# Fitting a minibinder to the helical face of a DUF5082 protein

How do you grip a helical surface where small hydrophobic patches lie among lysines, glutamates and glutamines? A binder has to cover the greasy parts while leaving the polar groups either a partner or access to water. That is the problem posed by our target, a DUF5082 domain-containing protein from Bacillales.

Here is the target: MKIVDELYHNLFLQIPSETLIEMLERIKQQKEQEIEHIKQKINKYQQKKSAEEALYQSMSPLRKFFTGRPASHHQAVEYIVHVKERLKLIEKIKQRITELDHILTTLRTNLSENEIVLSNAVIDELKQLREMEELQE

And here is our starting minibinder, 63 residues long: SEEREIILRALLDAAEKYEKVFAGREGMVEQGRRYVRAGRETSSVDELFRLISAMTSEILAAL

The predicted pose of the binder on its target:
């Protein structure tokens, strides 16, 4: 299988179709693991905020008065950093997984093809996978 | 008041994501509308963050 880029139709790599399928499946698995790690970070943030709220609510009225709460602007910034931006990242990763699934379906149904055109983004993922595996060896 | 409006916008952002995640599940879409209504009716910043947290937890469970 010849892998060519969509911009200039330059040959990136020539490998067996089965090898390309295995590489793309590994990239997809790494993306799925990234989603789970991001979910865990959001969960940790929510657990921390829940514990902070419970502590504040257990305080005496006098201690609440002198301790205070973080300003709501600060709490809105925390939500944006810890939740909103991470949910956007999950969405982008899911979109990449959908693209990878489409390519995998194409490869599995058209094994007689000797050429496939991939986006630069997918070619970059393949380059990163090859580089990472070379360093681990 | 300005403080509340900033956090209410964060609630509305969370509700937009919630609606996308639960598209096609009529019961969950209605739950999202209930979260938004509760947020618009409360003057409590603490209640607004409680609503955001509940929505976020439900989103994560579905992703």
């Amino acid at each position: 299988m010849k892998i060519v880029d969509e911009l200039y139709h330059n040959l990136f790599l020539q490998i067996p179709s089965e090898t390309l399928i295995e590489m793309l499946e590994r990239i997809k698995q790494q993306k799925e693991q990234e989603i789970e790690h991001i979910k865990q970070k959001i969960n940790k943030y929510q657990q921390k905020k829940s514990a902070e709220e419970a502590l504040y609510q257990s305080m005496s009225p006098l201690r609440k008065f002198f301790t205070g709460r973080p300003a709501s602007h600060h709490q809105a910034v925390e939500y944006i950093v810890h939740v909103k931006e991470r949910l956007k990242l999950i969405e982008k990763i899911k979109q990449r997984i959908t693209e990878l699934d489409h390519i995998l379906t194409t490869l599995r149904t058209n094994l007689s093809e000797n050429e496939i055109v991939l986006s630069n983004a997918v070619i970059d993922e393949l380059k990163q996978l090859r580089e990472m595996e070379e360093l681990q060896e | 008041s300005e403080e509340r409006e900033i956090i209410l916008r964060a609630l509305l952002d969370a509700a937009e994501k919630y609606e996308k995640v639960f598209a096609g599940r009529e019961g969950m879409v209605e739950q999202g509308r209930r979260y938004v209504r509760a947020g618009r009716e409360t003057s409590s910043v603490d209640e607004l963050f409680r609503l955001i947290s509940a929505m976020t937890s439900e989103i994560l469970a579905a992703l």

The binder faces the target with its first and third helices. Each round edits the best binder so far, which I call the baseline. All structures and outcomes come from comparing computed predictions, not from measurements.

## Round 1: Phe49→Leu and Leu63→Met

Phe49, on the binder's third helix, rests against target Gln75. Our terminal Leu63 touches target Ile90 and Lys94, and its backbone hydrogen-bonds to target Lys39.

These edits yield a binder predicted to match the baseline, so we keep neither. The contacts survive, and Met63 adds a backbone hydrogen bond to target Lys94 with no evident benefit.

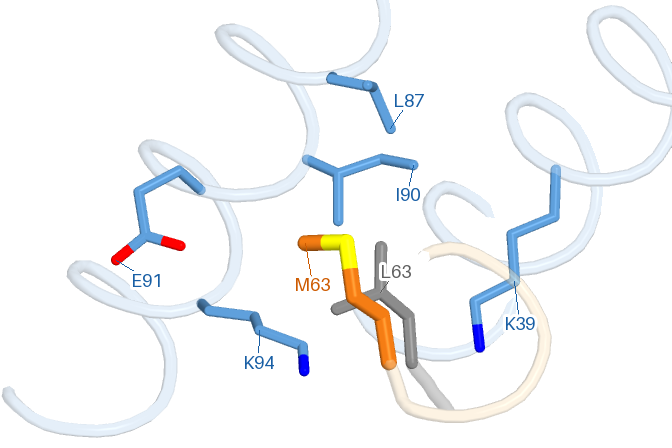
Leu63→Met, with the old side chain gray, the new one orange, and target residues including Lys39, Ile90 and Lys94 blue. Only one of the repeated predictions is pictured each time, with dashes for its possible hydrogen bonds; the text goes by what most predictions agree on, which may be fewer bonds.

## Round 2: Asp46→Gln and Leu63→Phe

We edit the terminal leucine again, along with Asp46, which forms a salt bridge with target Arg69 but lies near the negative charge of target Glu53.

Predicted binding is on par with the baseline, which stands. Gln46 gives up both attraction and repulsion, perhaps an even trade, and meets target Gln57. Phe63 reaches target Leu87 but loses the backbone hydrogen bond.

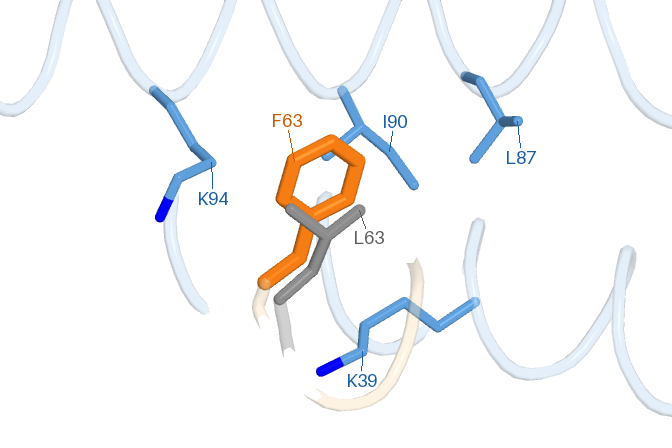
Leu63→Phe beside target Lys39, Leu87, Ile90 and Lys94.

## Round 3: Lys17→Tyr and Leu60→Ala

Lys17, on our first helix, pairs with target Glu91. Leu60, on the third, lies against target Lys39 and Ile42.

The expected effect on affinity is detrimental, and we drop the pair. The binder's placement is too uncertain to read new contacts. Losing either a salt bridge or hydrophobic bulk could be responsible.

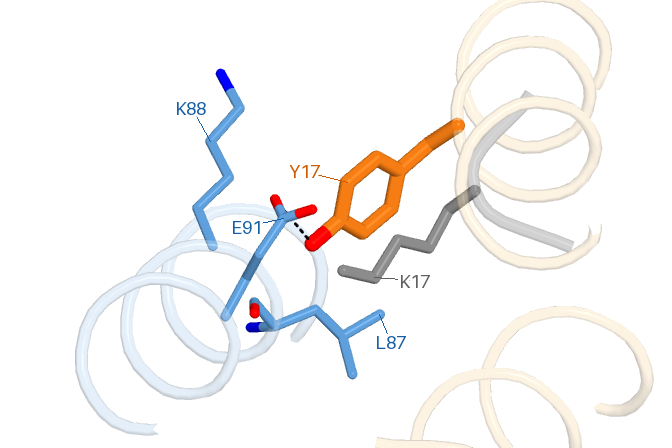
Lys17→Tyr near target Leu87, Lys88 and Glu91.

## Round 4: Phe49→Pro and Leu60→Glu

Both edits fall on the third helix, where Phe49 meets target Gln75 and Leu60 covers target Lys39 and Ile42.

With these, the modelled association seems to deteriorate sharply, so the baseline stays. No reliable bound arrangement emerges. Proline may disrupt the helix, and glutamate may be costly beside an isoleucine, but we cannot separate the two.

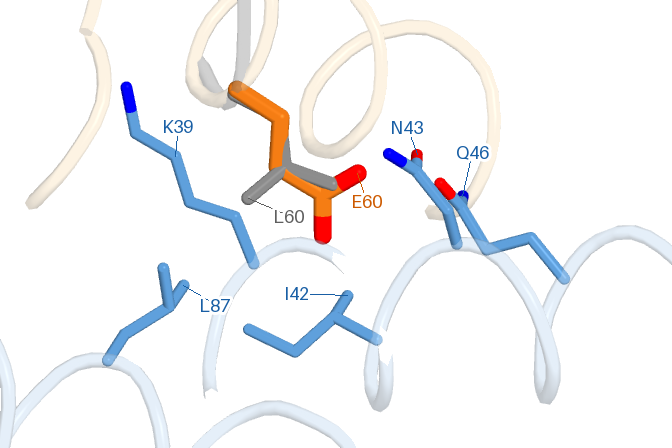
Leu60→Glu laid onto the earlier design's pose, near target Lys39, Ile42, Asn43 and Gln46.

## Round 5: Phe49→Trp

Now we edit Phe49 alone. Its ring has been leaning on target Gln75.

The way I see it, this is a large gain for predicted binding, and it becomes the baseline. Trp49 keeps that contact, hydrogen-bonds to the same glutamine, and spreads onto target Ala76 and Tyr79. An indole offers a broad face and a hydrogen-bond donor, which probably suits this partly polar patch. Elsewhere, our Leu63 settles against target Lys39, while our Asp13 loses its packing with target Lys84.

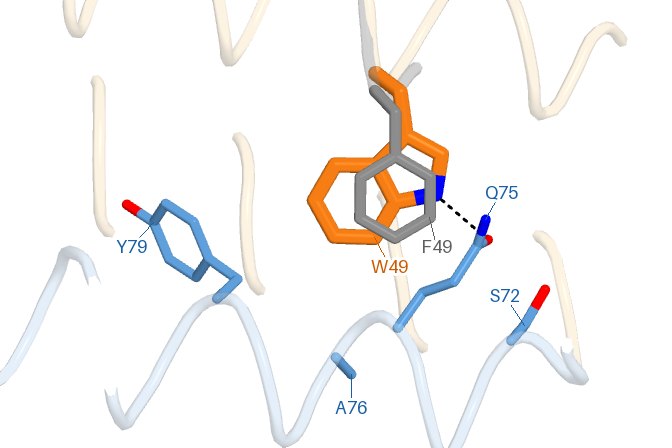
Phe49→Trp among target Ser72, Gln75, Ala76 and Tyr79.

## Round 6: Ile6→Glu

In the new baseline, Ile6 on the first helix touches target His73.

The edit yields a binder of equivalent computed affinity, and we set it aside. Glu6 hydrogen-bonds to that histidine and reaches target Ala76, while our Leu63 loses its packing against target Lys39. The cost of taking water from a carboxylate may offset the new bond.

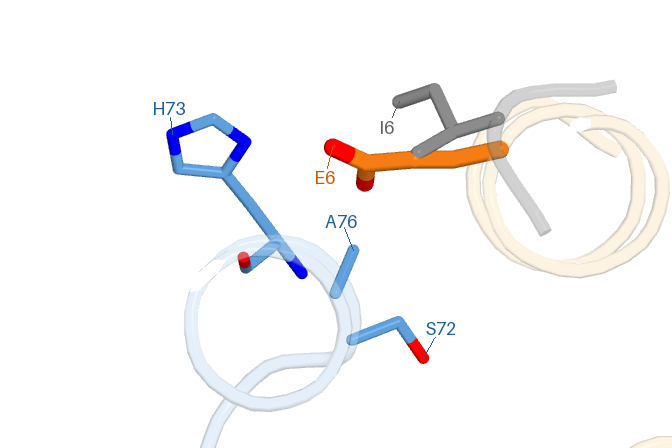
Ile6→Glu with target Ser72, His73 and Ala76.

## Round 7: Lys20→Asp

Lys20, farther along the first helix, only grazes target Glu91.

The prediction puts this variant level with the baseline, which we retain. Asp20 brings a like charge near that glutamate, but water may screen the repulsion at this edge of the interface.

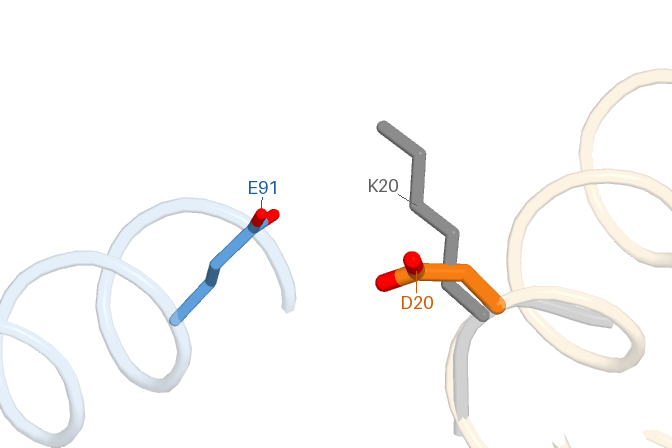
Lys20→Asp near target Glu91.

## Round 8: Glu3→Ser and Ile7→Leu

Both residues sit early in the first helix and contact target Ser72, with Glu3 also forming a hydrogen bond to it.

The predicted effect on affinity is strongly detrimental, so we discard both edits. Ser3 hardly reaches that serine, while Leu7 adds contact with target Ala76. Notice our Trp49: it loses target Ala76 and the bond to target Gln75, and meets target Tyr45 and Lys49. The pair may have shifted how the binder sits.

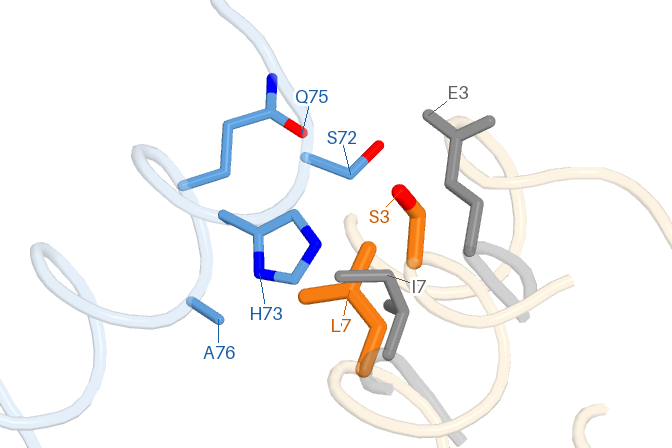
Glu3→Ser and Ile7→Leu facing target Ser72, His73, Gln75 and Ala76.

## Round 9: Glu3→Lys and Leu63→Gly

Here we edit both ends of the chain. Glu3 bonds to target Ser72, and Leu63 nestles among target Lys39, Ile90 and Lys94.

The computed association seems to deteriorate greatly, and neither edit stays. The binder cannot be placed with confidence. Reversing the charge, removing the terminal side chain, or both could explain that.

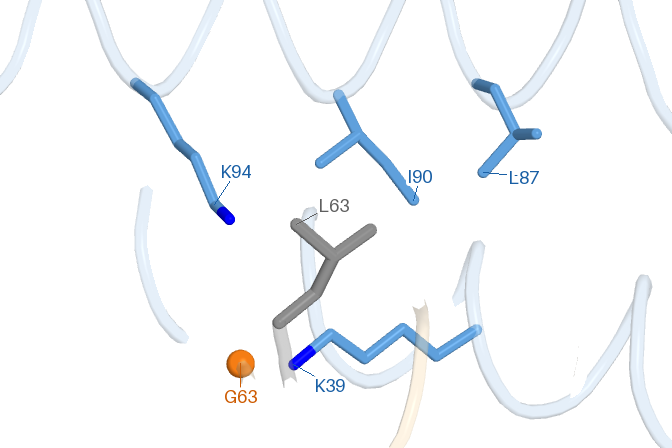
Leu63→Gly beside target Lys39, Leu87, Ile90 and Lys94.

## Round 10: Lys17→Arg and Thr56→Val

Lys17 touches target Leu87 and pairs with target Glu91. Thr56, on the third helix, sits against target Gln46 and Val83.

I read this as a gain for predicted binding, and both edits enter the baseline. Arg17 keeps the lysine's partners and adds target Lys88, while Val56 keeps the threonine's. Our Asp13 also gains a hydrogen bond to target Tyr79 and packing with target Lys84. Arginine's reach or valine's nonpolar surface could be helping, but neither is tested alone.

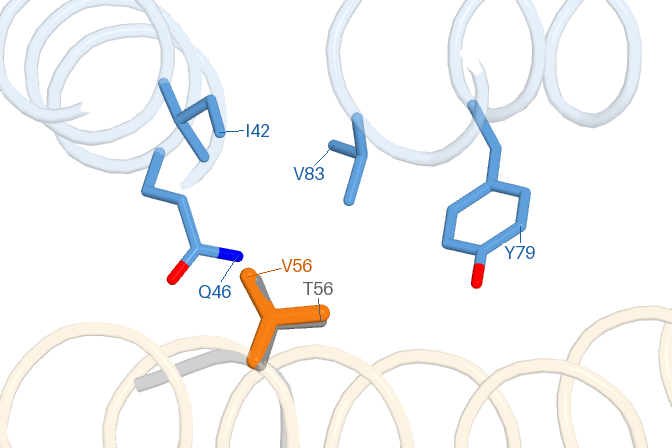
Thr56→Val among target Ile42, Gln46, Tyr79 and Val83.

## Round 11: Ile6→Glu and Ala10→Leu

Ile6 now only brushes target Ser72 and Ala76. Ala10, a helical turn along, touches target Tyr79.

Together the edits yield a binder predicted to be tighter, our new baseline. Leu10 spans target Ala76, Tyr79 and Ile80, while Glu6 bonds to target His73 and meets target Ala76. In exchange, target Ser72 loses its bond with our Glu3 and packing with our Ile7, and our Asp13 loses its bond to target Tyr79.

I suspect leucine helps by filling out the hydrophobic patch, since Ile6→Glu alone made no difference, though that was on an earlier baseline.

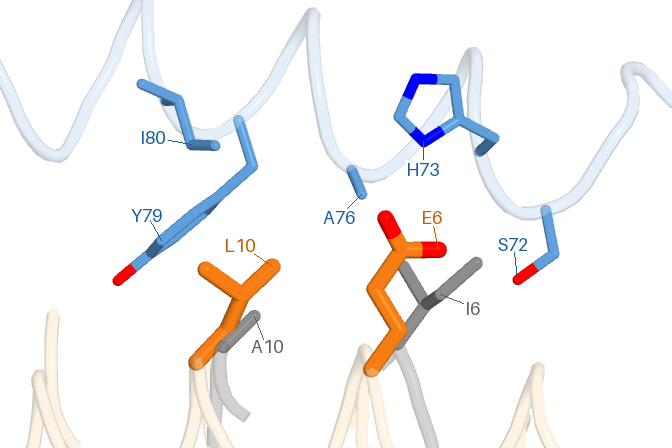
Ile6→Glu and Ala10→Leu facing target His73, Ala76, Tyr79 and Ile80.

## Round 12: Ile7→Val and Lys20→Arg

In this baseline, Ile7 skims target Ser72 and Ala76, and Lys20 forms a salt bridge with target Glu91.

Binding is expected to be on par, so the baseline stays. Val7 remains marginal and Arg20 preserves the bridge, which probably leaves the target facing much the same surface.

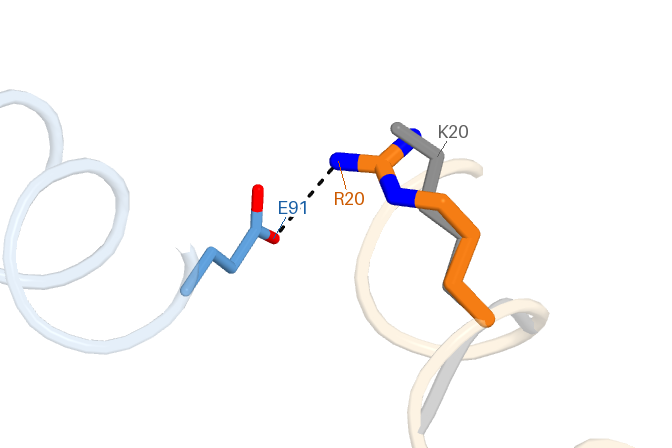
Lys20→Arg beside target Glu91.

## Round 13: Ile52→Pro and Ile59→Tyr

On our third helix, Ile52 presses against target Tyr79, while Ile59 scarcely reaches target Leu87.

The computed effect on affinity is severely detrimental, and we drop both. There is no dependable pose to inspect. Proline lacks the backbone hydrogen-bond donor that a helix relies on, making it a suspect, but the bulky tyrosine could also contribute.

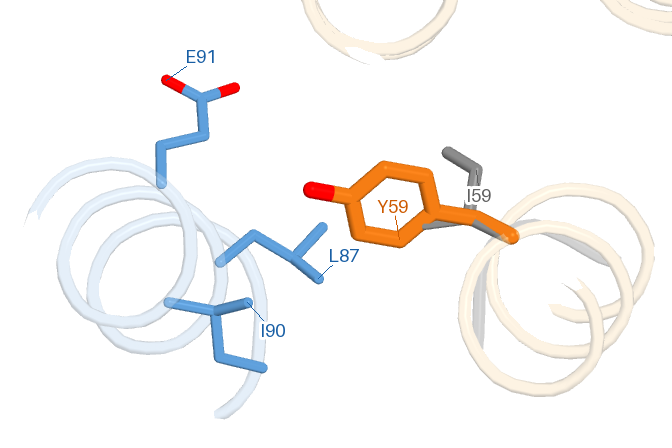
Ile59→Tyr near target Leu87, Ile90 and Glu91.

## Round 14: Glu5→Asp and Ser57→Thr

Glu5, on the first helix, has no lasting target contact. Ser57, on the third, hydrogen-bonds to target Gln46.

With these edits, the modelled association seems to hold, and the baseline is unchanged. Asp5 stays unengaged, and Thr57 keeps the bond, presumably through its own hydroxyl. Our Arg17 picks up contact with target Lys88, to no apparent advantage.

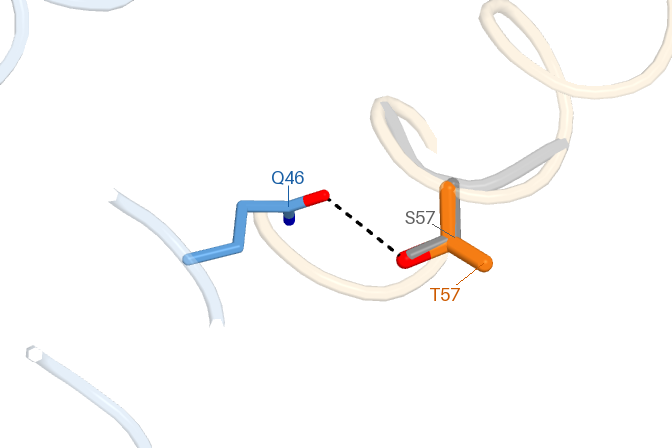
Ser57→Thr beside target Gln46.

## Round 15: Lys20→Arg

This time we edit Lys20, the salt-bridge partner of target Glu91, by itself.

To my eye, it is a non-event for predicted binding, so lysine stays. Arginine makes the same bridge. Since aspartate was also tolerated earlier, this position probably contributes little.

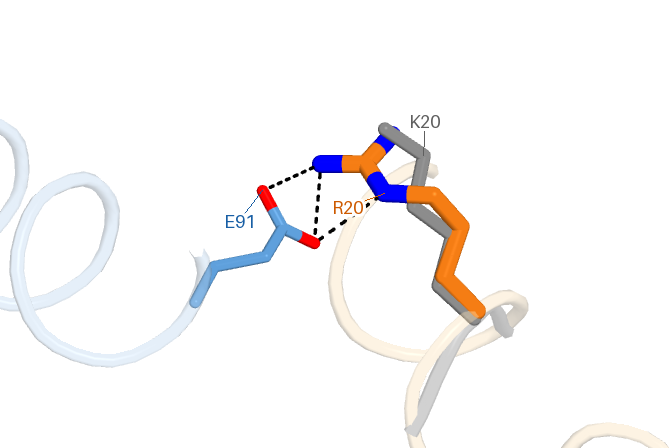
Lys20→Arg with target Glu91.

## Round 16: Ser53→Ala

Ser53, on the third helix, hydrogen-bonds to target Gln46 through a backbone contact.

Alanine yields a binder expected to equal the baseline, which we keep. The backbone bond persists, suggesting that the serine's hydroxyl is dispensable.

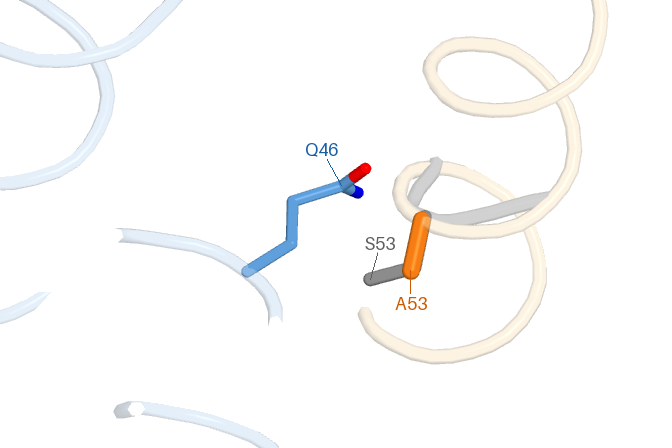
Ser53→Ala next to target Gln46.

## Round 17: Glu6→Met and Asp46→Asn

Glu6 bonds to target His73 and touches target Ala76. Asp46 still lies near target Arg69 and Glu53.

Predicted binding comes out about level, and neither edit is kept. Met6 gives up the histidine bond and lies against target Ser72 and Ala76, while our Glu3 regains its bond to that serine. Asn46 sheds both salt bridge and repulsion. These trades may simply cancel.

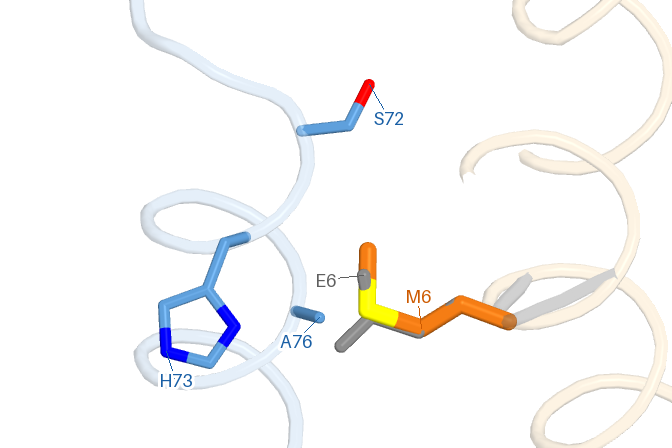
Glu6→Met among target Ser72, His73 and Ala76.

## What this target wants from a binder

The best design is the baseline from round 11, carrying Ile6→Glu, Ala10→Leu, Lys17→Arg, Phe49→Trp and Thr56→Val. It is predicted to bind far better than the start, with a confidently modelled interface.

Its sequence is: SEEREEILRLLLDAAERYEKVFAGREGMVEQGRRYVRAGRETSSVDELWRLISAMVSEILAAL

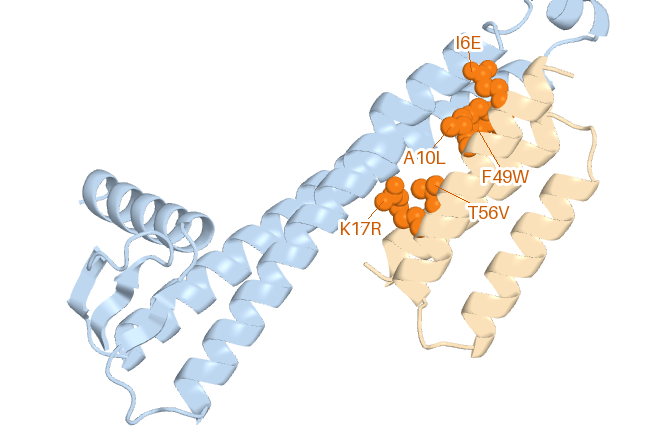
The whole final complex, with the target pale blue, the binder pale orange, and side chains that differ from the start as orange spheres.

The predictions favor covering the patch around target Ala76 and Tyr79. The clearest evidence is for tryptophan at binder position 49, which combines broad packing with a hydrogen bond to target Gln75. Our hydrophobic Leu10 and Ile52 share that patch, and our Val56, Leu60 and Leu63 continue the nonpolar contact along the target, though all five were edited only in pairs.

Around them, the favored design has a long positive side chain at binder position 17 for target Glu91, an acid at 13 for target Lys84, and a hydroxyl at 57 for target Gln46. Binder positions 6, 20, 46 and 53 appear tolerant, and 63 accepts other large hydrophobic residues.

Judging from paired edits, the predictions discourage proline in the binder's third helix, a small or charged residue at 60, glycine at 63, and disturbing Glu3 together with Ile7.